Designing a minibinder against a Rhizobium loti methyltransferase

The target is a methyltransferase family protein from Rhizobium loti, possibly a single domain of it. Its site combines strands that offer backbone hydrogen bonds with nonpolar patches and scattered charges.

Target sequence: MLASLECRVTSVDLCPEQIGLDASVATALGYDLECVEADMLDLSMLHGRDFDLVYQAVSSCYVPDVHRLYTEVAKVLRPNGCYMAEHWSPVHMQLSDDRPWTGRGYELVIPYVSGYGWVSRHSTVDGQSAECVHYLHTHTALIGGLCDAGFSIRHFAERKAGGQPGGPQIEEQVQTFAPAFLSLYAQKISAP

Starting binder, 64 residues: MEEKLEALLKDGEVDIEKILEILREAFFSGKFEEVLEKILKFLAENGDDEILFENDDFLFFRRR

Co-folded model of the target and the binder:
């Protein structure tokens, strides 16, 4: 309950790919849940809290600097703490917004450069159009970047969107060529 | 995963390692949020573990 009242903030942050846990979690649980509005690239209010687990829904597409993101996450985790992160797949993000079948495949139109930004247009559930700035990040940045930030990658998977209410609706054929998500499970390396 | 979740819910004993294993399996099957809600309800009913806070993009968890 408390968390949902703090989260009505800005139009730039209103992307349909975001997964909102705050309202349903707070209402259903009655748990001592602290809701904080924070820049993903500045978690300084949480540094040193030594969390056991950080889960991050698909959101790295909204920041230009994934290295900074990972560095901030590392600072809130205890040694050997777990980080579960899901990202839009770089190949999937390179597709055109409308993803037209060309007769033989799909076109990659977004340059493969970490931090390359563009305005992306999406249809919302109510049939309206929403726009937000997306940033592409390379596999090197998303995967290798975890290692550079002091994590050991424990498991990696590629996953299609679909099957979940309220999740993104992406045609199966598109995902046969470029699955929507990368899922990473990493552990913060303990200092000797 | 569903067998492990059912067993956890029946036992009523808080076991963090089992919870993390269940969450990891749910994460890779695309069911993380669904399973997380069940586990957080279980913790509220059976434990005193701390979930510090969450926003639209993150959930942070620490065992007291």
């Amino acid at each position: 309950m408390l968390a949902s009242l703090e989260c009505r903030v800005t139009s730039v942050d209103l992307c349909p790919e975001q997964i909102g846990l705050d309202a349903s979690v707070a209402t259903a649980l009655g748990y001592d849940l602290e809701c904080v509005e924070a820049d993903m690239l500045d978690l300084s209010m949480l540094h040193g809290r030594d969390f056991d687990l950080v889960y991050q829904a698909v959101s790295s597409c909204y920041v230009p600097d994934v290295h900074r993101l990972y560095t901030e996450v590392a600072k809130v985790l205890r040694p050997n703490g777990c980080y579960m992160a899901e990202h839009w797949s770089p190949v999937h993000m390179q597709l055109s917004d409308d993803r037209p079948w060309t007769g033989r495949g799909y076109e990659l139109v977004i340059p493969y450069v970490s931090g390359y930004g563009w305005v992306s247009r999406h249809s919302t559930v109510d049939g309206q159009s929403a726009e937000c700035v997306h940033y592409l990040h390379t596999h090197t940045a998303l995967i290798g970047g975890l290692c550079d930030a002091g994590f050991s990658i424990r498991h990696f998977a590629e996953r299609k969107a679909g099957g979940q209410p309220g999740g993104p609706q992406i045609e199966e054929q598109v995902q046969t060529f470029a699955p929507a998500f990368l899922s990473l499970y990493a552990q913060k390396i303990s200092a000797p | 995963m569903e067998e492990k979740l059912e067993a956890l819910l029946k036992d009523g004993e808080v076991d963090i390692e089992k919870i993390l294993e269940i969450l990891r399996e749910a994460f890779f099957s695309g069911k993380f949020e669904e399973v997380l809600e069940k586990i957080l309800k279980f913790l509220a009913e059976n434990g005193d573990d701390e979930i510090l806070f969450e926003n639209d993009d993150f959930l942070f968890f620490r065992r007291r």

The binder initially meets the target mainly through helices 2 and 3 and its two strands. All structures and binding effects here, however plausible, are computed rather than measured. Each step makes swaps in the working design, the best binder so far. Residues belong to the binder unless marked as the target's.

Step 1. Problem: L23 in helix 2 grazes target L53 and M84, while F53 in strand 1 rests on target E34, V36 and L46. Would L23E with F53G disrupt binding? Solution: Yes, predicted binding is weaker, and the starting design stays. No reliable pose emerges. A charge beside nonpolar residues or a flexible glycine in a strand could each be responsible.

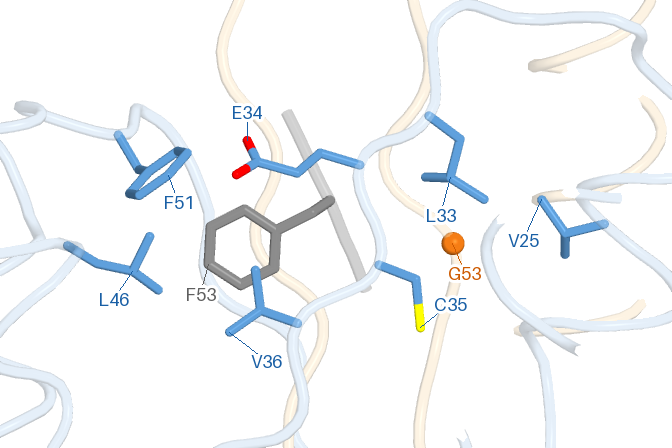
F53G, laid onto the earlier pose, near target E34, V36 and L46, with the old side chain gray, the new one orange and target residues blue. The close-ups each come from a single predicted structure, whose polar contacts are dashed; some don't hold up in repeat predictions, and the text doesn't count them.

Step 2. Problem: L40 in helix 3 brushes target V25, and loop residue D56 brushes target Q18 and I19. Do L40A and D56E give better affinity than the working design has? Solution: No, predicted affinity is about equal, and neither is kept. A40 has no stable contact and E56 reaches target Q18, suggesting that only marginal contacts are being traded.

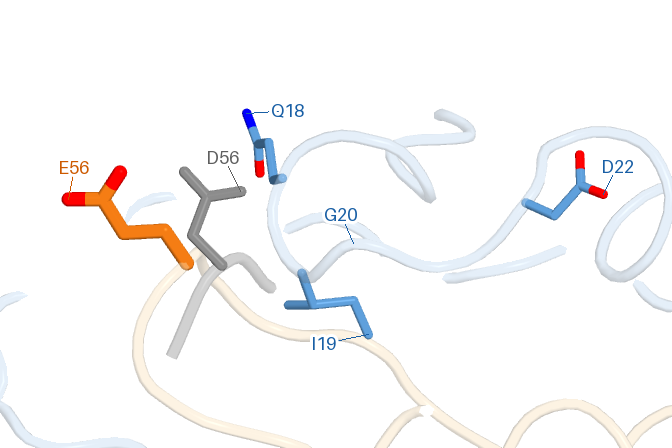
D56E near target Q18, I19 and D22.

Step 3. Problem: Loop residue D57 touches target S59 and pairs backbones with target A57. L59 in strand 2 both touches and pairs with target Y55. What happens to binding with D57N and L59I? Solution: It is predicted to improve, and both swaps are kept. The old contacts persist, N57 adds target M40, I59 adds target I19, and E37 gains target L21. A neutral amide and a differently branched side chain may fit these nonpolar neighbours better, though their contributions cannot be separated.

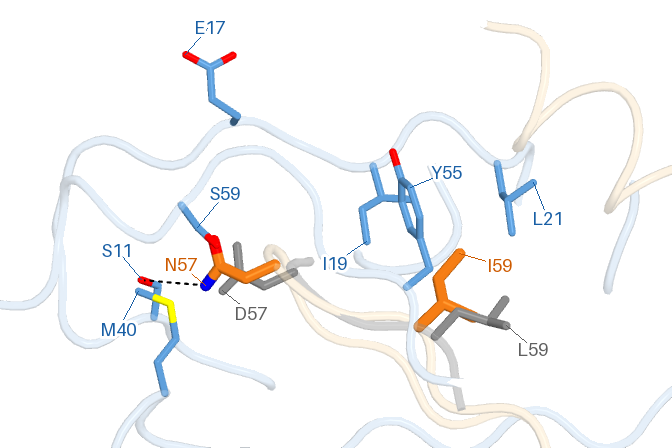
D57N and L59I near target I19, M40, Y55 and S59.

Step 4. Problem: E33 in helix 3 lies against target I19. Would E33L disrupt binding? Solution: No, it enhances predicted binding and joins the working design. The leucine touches the same target isoleucine, which probably favors a hydrocarbon neighbour over a carboxylate that needs water.

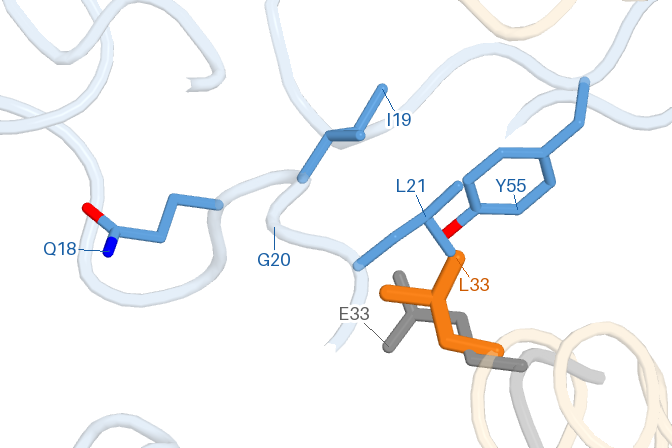
E33L near target I19, L21 and Y55.

Step 5. Problem: I51 in strand 1 has no lasting target contact. Does I51E give better affinity? Solution: Yes, computed affinity is better, and the swap is kept. E51 also lacks a lasting contact, so direct contacts do not explain the gain. Elsewhere, R62 no longer sits near target R49, which may ease repulsion.

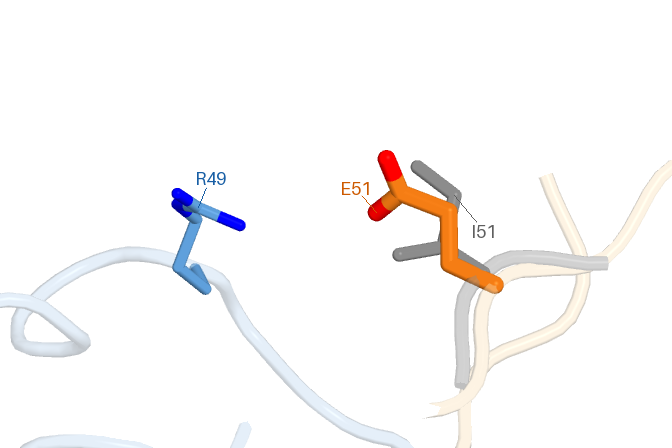
I51E with target R49.

Step 6. Problem: F61 in strand 2 pairs backbones with target D52 and L53, while terminal R64 has no steady partner. What happens if we go with F61L and R64Q? Solution: Predicted binding gets much weaker, and both are dropped. The variant has no dependable pose to interpret. The ring may help seat strand 2, but R64Q could also contribute.

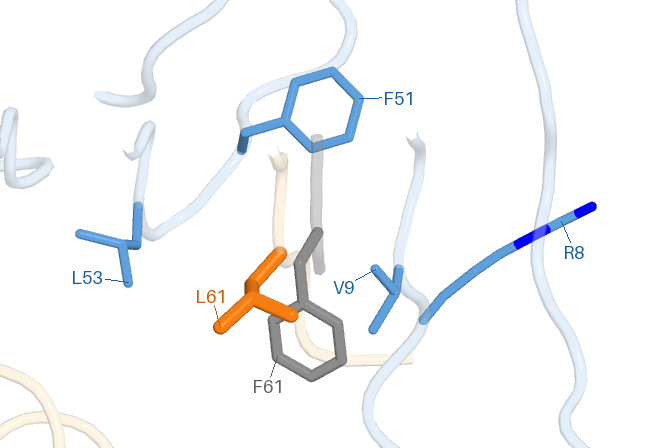
F61L near target R8, V9, F51 and L53.

Step 7. Problem: I16 in helix 2 touches target D52, and A44 in helix 3 touches target L29. Would I16K with A44Y disrupt binding? Solution: Yes, modelled binding is severely disrupted, and neither is kept. K16 holds no stable contact, while Y44 touches target L29 and Y31, and G30 gains a backbone hydrogen bond to target Q164. Losing isoleucine or adding a bulky ring might outweigh these gains.

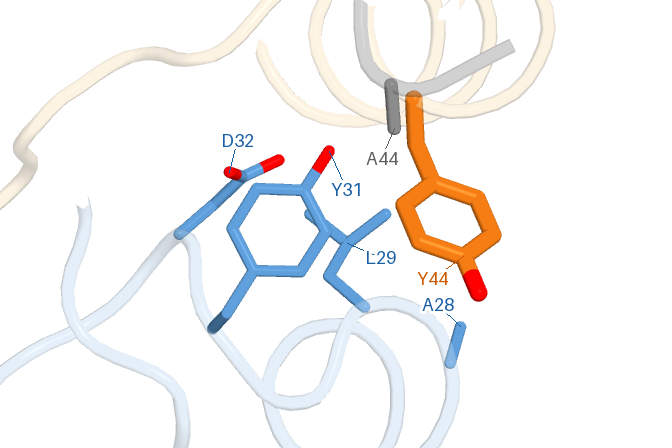
A44Y near target A28, L29 and Y31.

Step 8. Problem: I16 still rests against target D52. Does I16K alone give better affinity? Solution: No, predicted affinity is far poorer, so I16 stays. K16 forms a salt bridge with target D52 but approaches the like-charged target R78. The pose shifts, and E37 loses target L21, D22 and V25. Nonpolar isoleucine probably helps position the helices in a way lysine cannot.

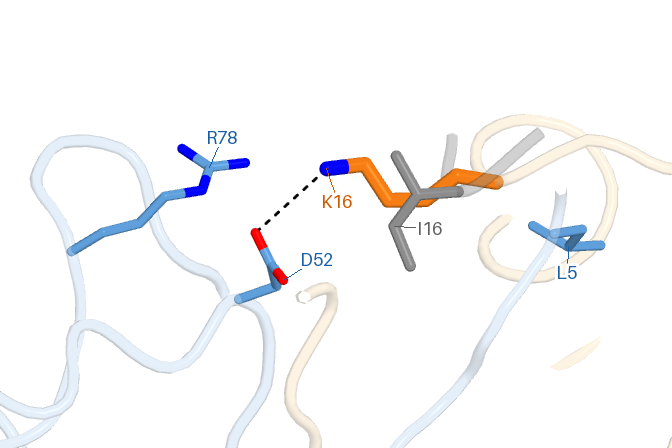
I16K near target L5, D52 and R78.

Step 9. Problem: F27 in helix 2 nestles among target Y55, M84, A85, E86, S183 and L184. What happens to binding with F27L? Solution: It is predicted to weaken greatly, so F27 stays. Leucine misses target A85 and L184, and other contacts vanish, including the salt bridge from E17 to target R78. The broad ring apparently fills this pocket better.

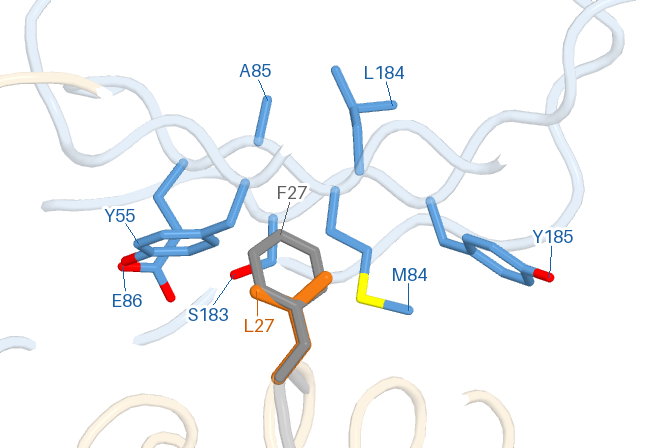
F27L near target Y55, M84, A85 and L184.

Step 10. Problem: K41 in helix 3 hydrogen-bonds to target S24 and touches target V25 and A28. F61 pairs with target D52 and L53. Would K41F with F61M disrupt binding? Solution: Yes, predicted binding falls sharply, and both are discarded. In a shifted pose, F41 meets target L29, while M61 keeps the pairing and touches target V9 and L53. Losing either the lysine's hydrogen bond or the ring at 61 may unsettle the fit.

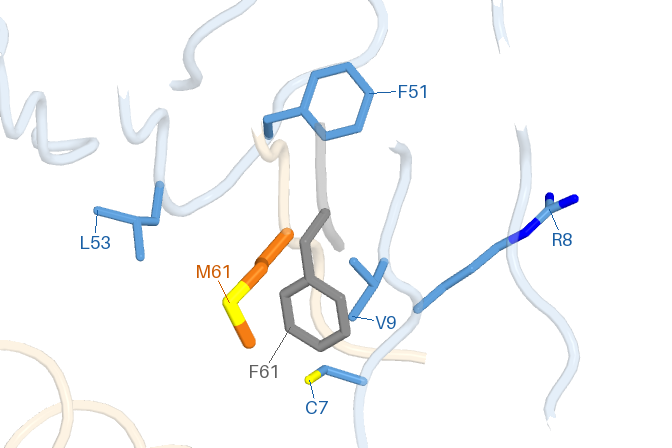
F61M near target V9, F51 and L53.

Step 11. Problem: E37 in helix 3 touches target L21 and V25 and hydrogen-bonds to the backbone of target D22, despite their like charges. F61 pairs with target D52 and L53. Do E37N and F61K give better affinity? Solution: No, computed affinity is poorer, and neither is kept. The binder docks differently, with N37 hydrogen-bonding to target Y31 and K61 forming a salt bridge with target D22. These bonds seem a poor exchange for the lost strand pairing.

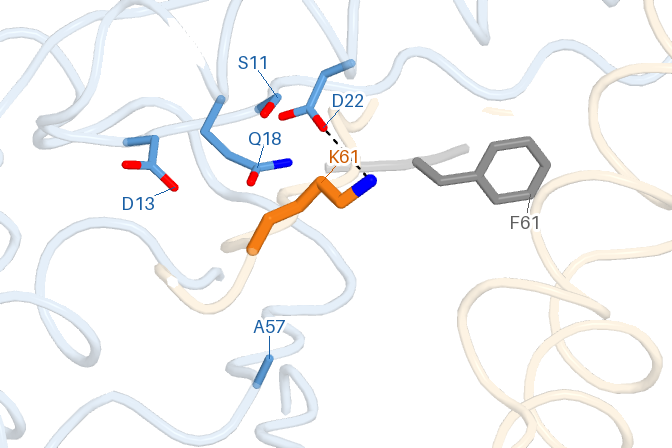
F61K, with the old binder laid onto the new pose, near target D13, Q18 and D22.

Step 12. Problem: In strand 1, F53 touches target E34, V36, L46 and F51. E54 touches target L21 and L33 and pairs backbones with target E34 and V36. What happens with F53R and E54I? Solution: Predicted binding improves, and both are kept. R53 forms a salt bridge with target E34, although it lies near target R49. I54 retains the pairing and packs against target C15, P16, L33 and C35. E51 gains a salt bridge to target R49, and L52 pairs with target D32. Charge matching, nonpolar packing and longer pairing may all help, but neither swap is isolated.

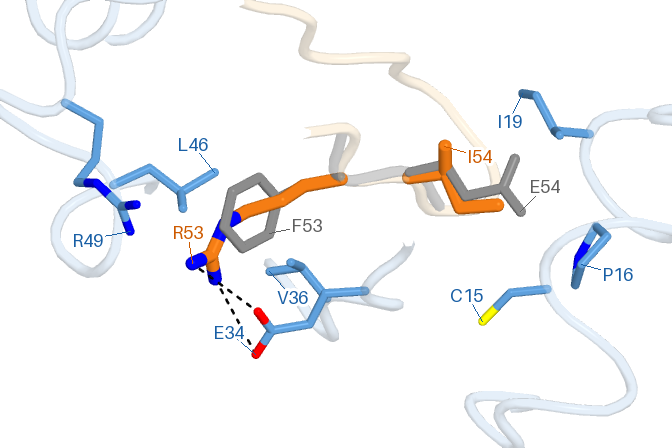
F53R and E54I near target C15, P16, E34 and R49.

Step 13. Problem: F61 pairs with target D52 and L53, and its strand neighbour R62 touches target F51 and D52, close to target R49. Would F61L with R62K disrupt binding? Solution: Yes, predicted binding is far weaker, and both are rejected. L61 keeps the pairing and touches target L53, while K62 hydrogen-bonds to the backbone of target R49. These contacts do not explain the loss, though the shared swap with step 6 casts suspicion on F61L.

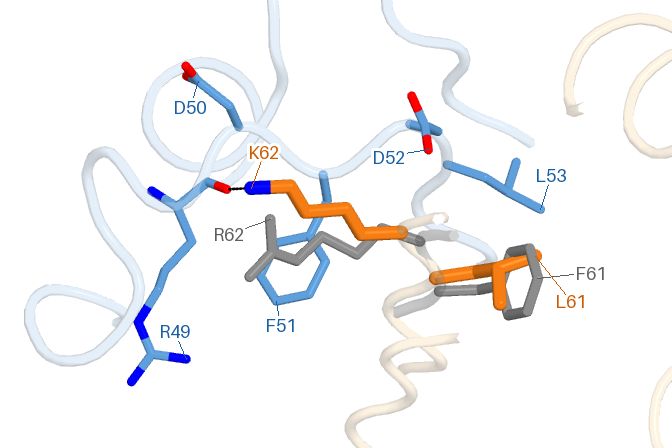
F61L and R62K near target R49, F51, D52 and L53.

Step 14. Problem: R24 in helix 2 lies on target Y185. N57 touches target M40 and S59 and pairs with target A57. Do R24L and N57V give better affinity? Solution: No, expected affinity is much poorer, and the working design stands. In a different pose, L24 touches target M84 and Y185, while V57 only skims target R8, T10, F51 and L53. Valine may suit the loop's shape poorly, though R24L cannot be excluded.

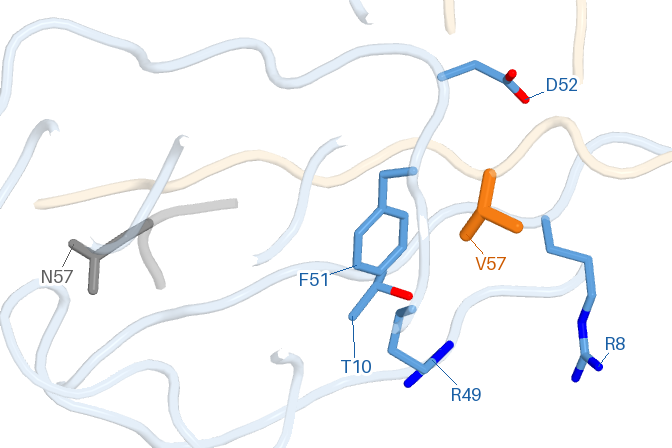
N57V, with the old binder laid onto the new pose, near target R8, T10 and F51.

Step 15. Problem: With strand 1 revised, F27 contacts target Y55, M84, A85, S183 and L184. What happens with F27L now? Solution: Modelled binding again gets much weaker, so F27 stays. Leucine touches target M84, E86 and S183 but loses target Y55, A85 and L184. The revised strand apparently cannot compensate for an underfilled pocket.

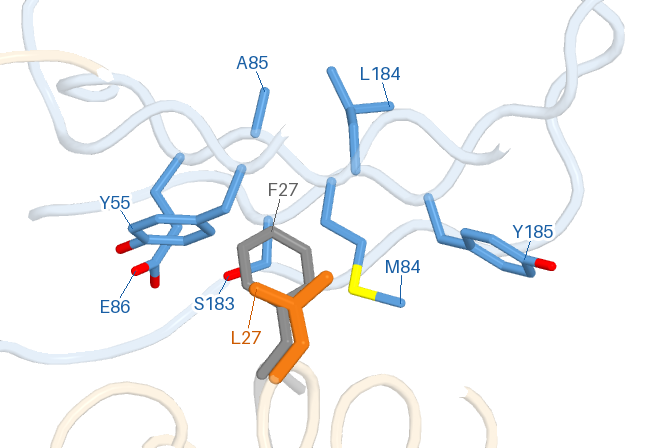
F27L near target Y55, M84, E86 and S183.

Step 16. Problem: I16 touches target D52 in this working design too. Would I16K disrupt binding here? Solution: Yes, predicted binding suffers badly, and the swap is dropped. The binder takes another pose, with K16 against target L5 and near target R78. This again suggests that a positive charge here seats helix 2 poorly.

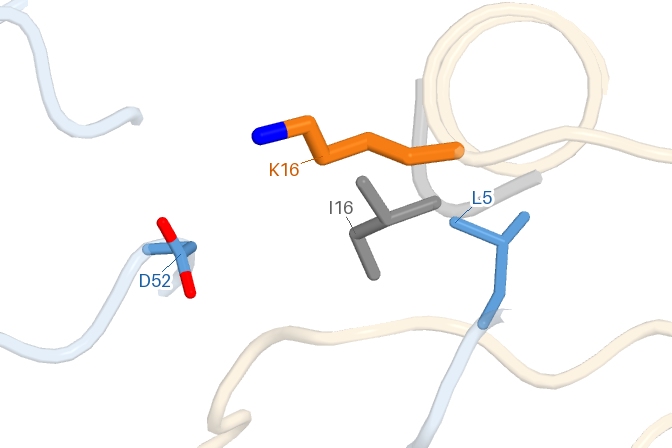
I16K near target L5 and D52.

Step 17. Problem: A44 lightly contacts target A28 and L29, and D56 grazes target R8, Q18 and I19. Do A44I and D56E give better affinity? Solution: No, predicted affinity is about equal, and neither is kept. Neither new side chain holds a steady target contact, suggesting that both positions are peripheral.

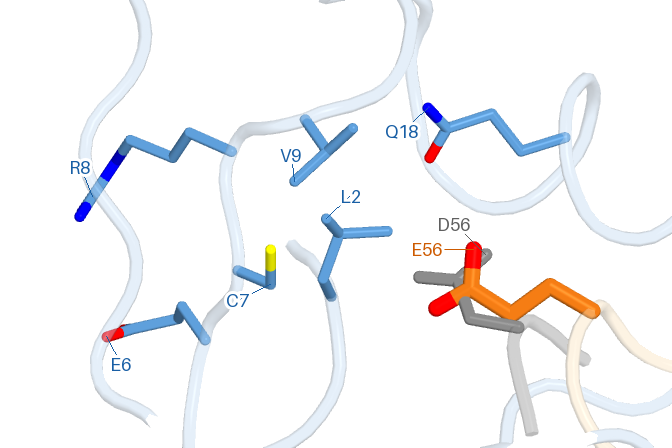
D56E near target R8, V9 and Q18.

The best design overall comes from step 12 and carries E33L, I51E, F53R, E54I, D57N and L59I. It is predicted to bind far better than the start, with a confidently modelled interface.

Final binder: MEEKLEALLKDGEVDIEKILEILREAFFSGKFLEVLEKILKFLAENGDDEELRINDNFIFFRRR

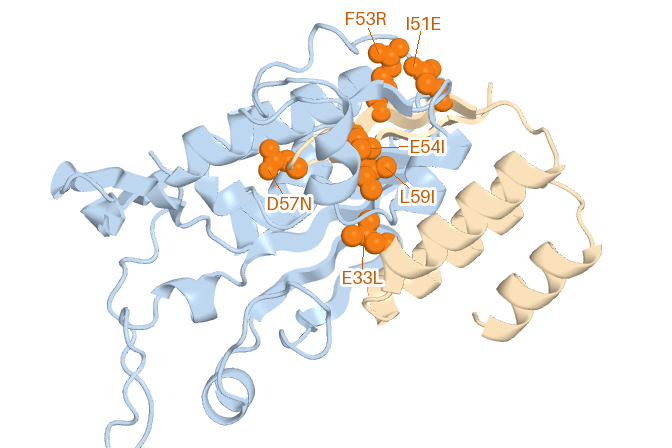
The whole final complex, with the target pale blue, the binder pale orange and side chains that differ from the start as orange spheres.

The predictions favor a binder that pairs backbones with the target along two stretches: positions 52 and 54 with target D32, E34 and V36, and positions 57, 59 and 61 with target A57, Y55, L53 and D52. On helix 2, they favor phenylalanine at 27, beside target Y55 and M84, and isoleucine at 16. Other aromatic contacts look important but are untested: F28 against target F156 and Y185, and F58 and F60 around target L43 and V54.

They also favor a nonpolar side chain at binder position 33 and glutamate at 51. Neutral N57 with branched I59, and positive R53 with nonpolar I54, are supported only as pairs. The clearest things to avoid are lysine at 16 and leucine at 27. Replacing F61 also looks risky, since every such variant has weaker predicted binding, although each carries a second swap. Here, a new salt bridge does not rescue a design that loses its pose.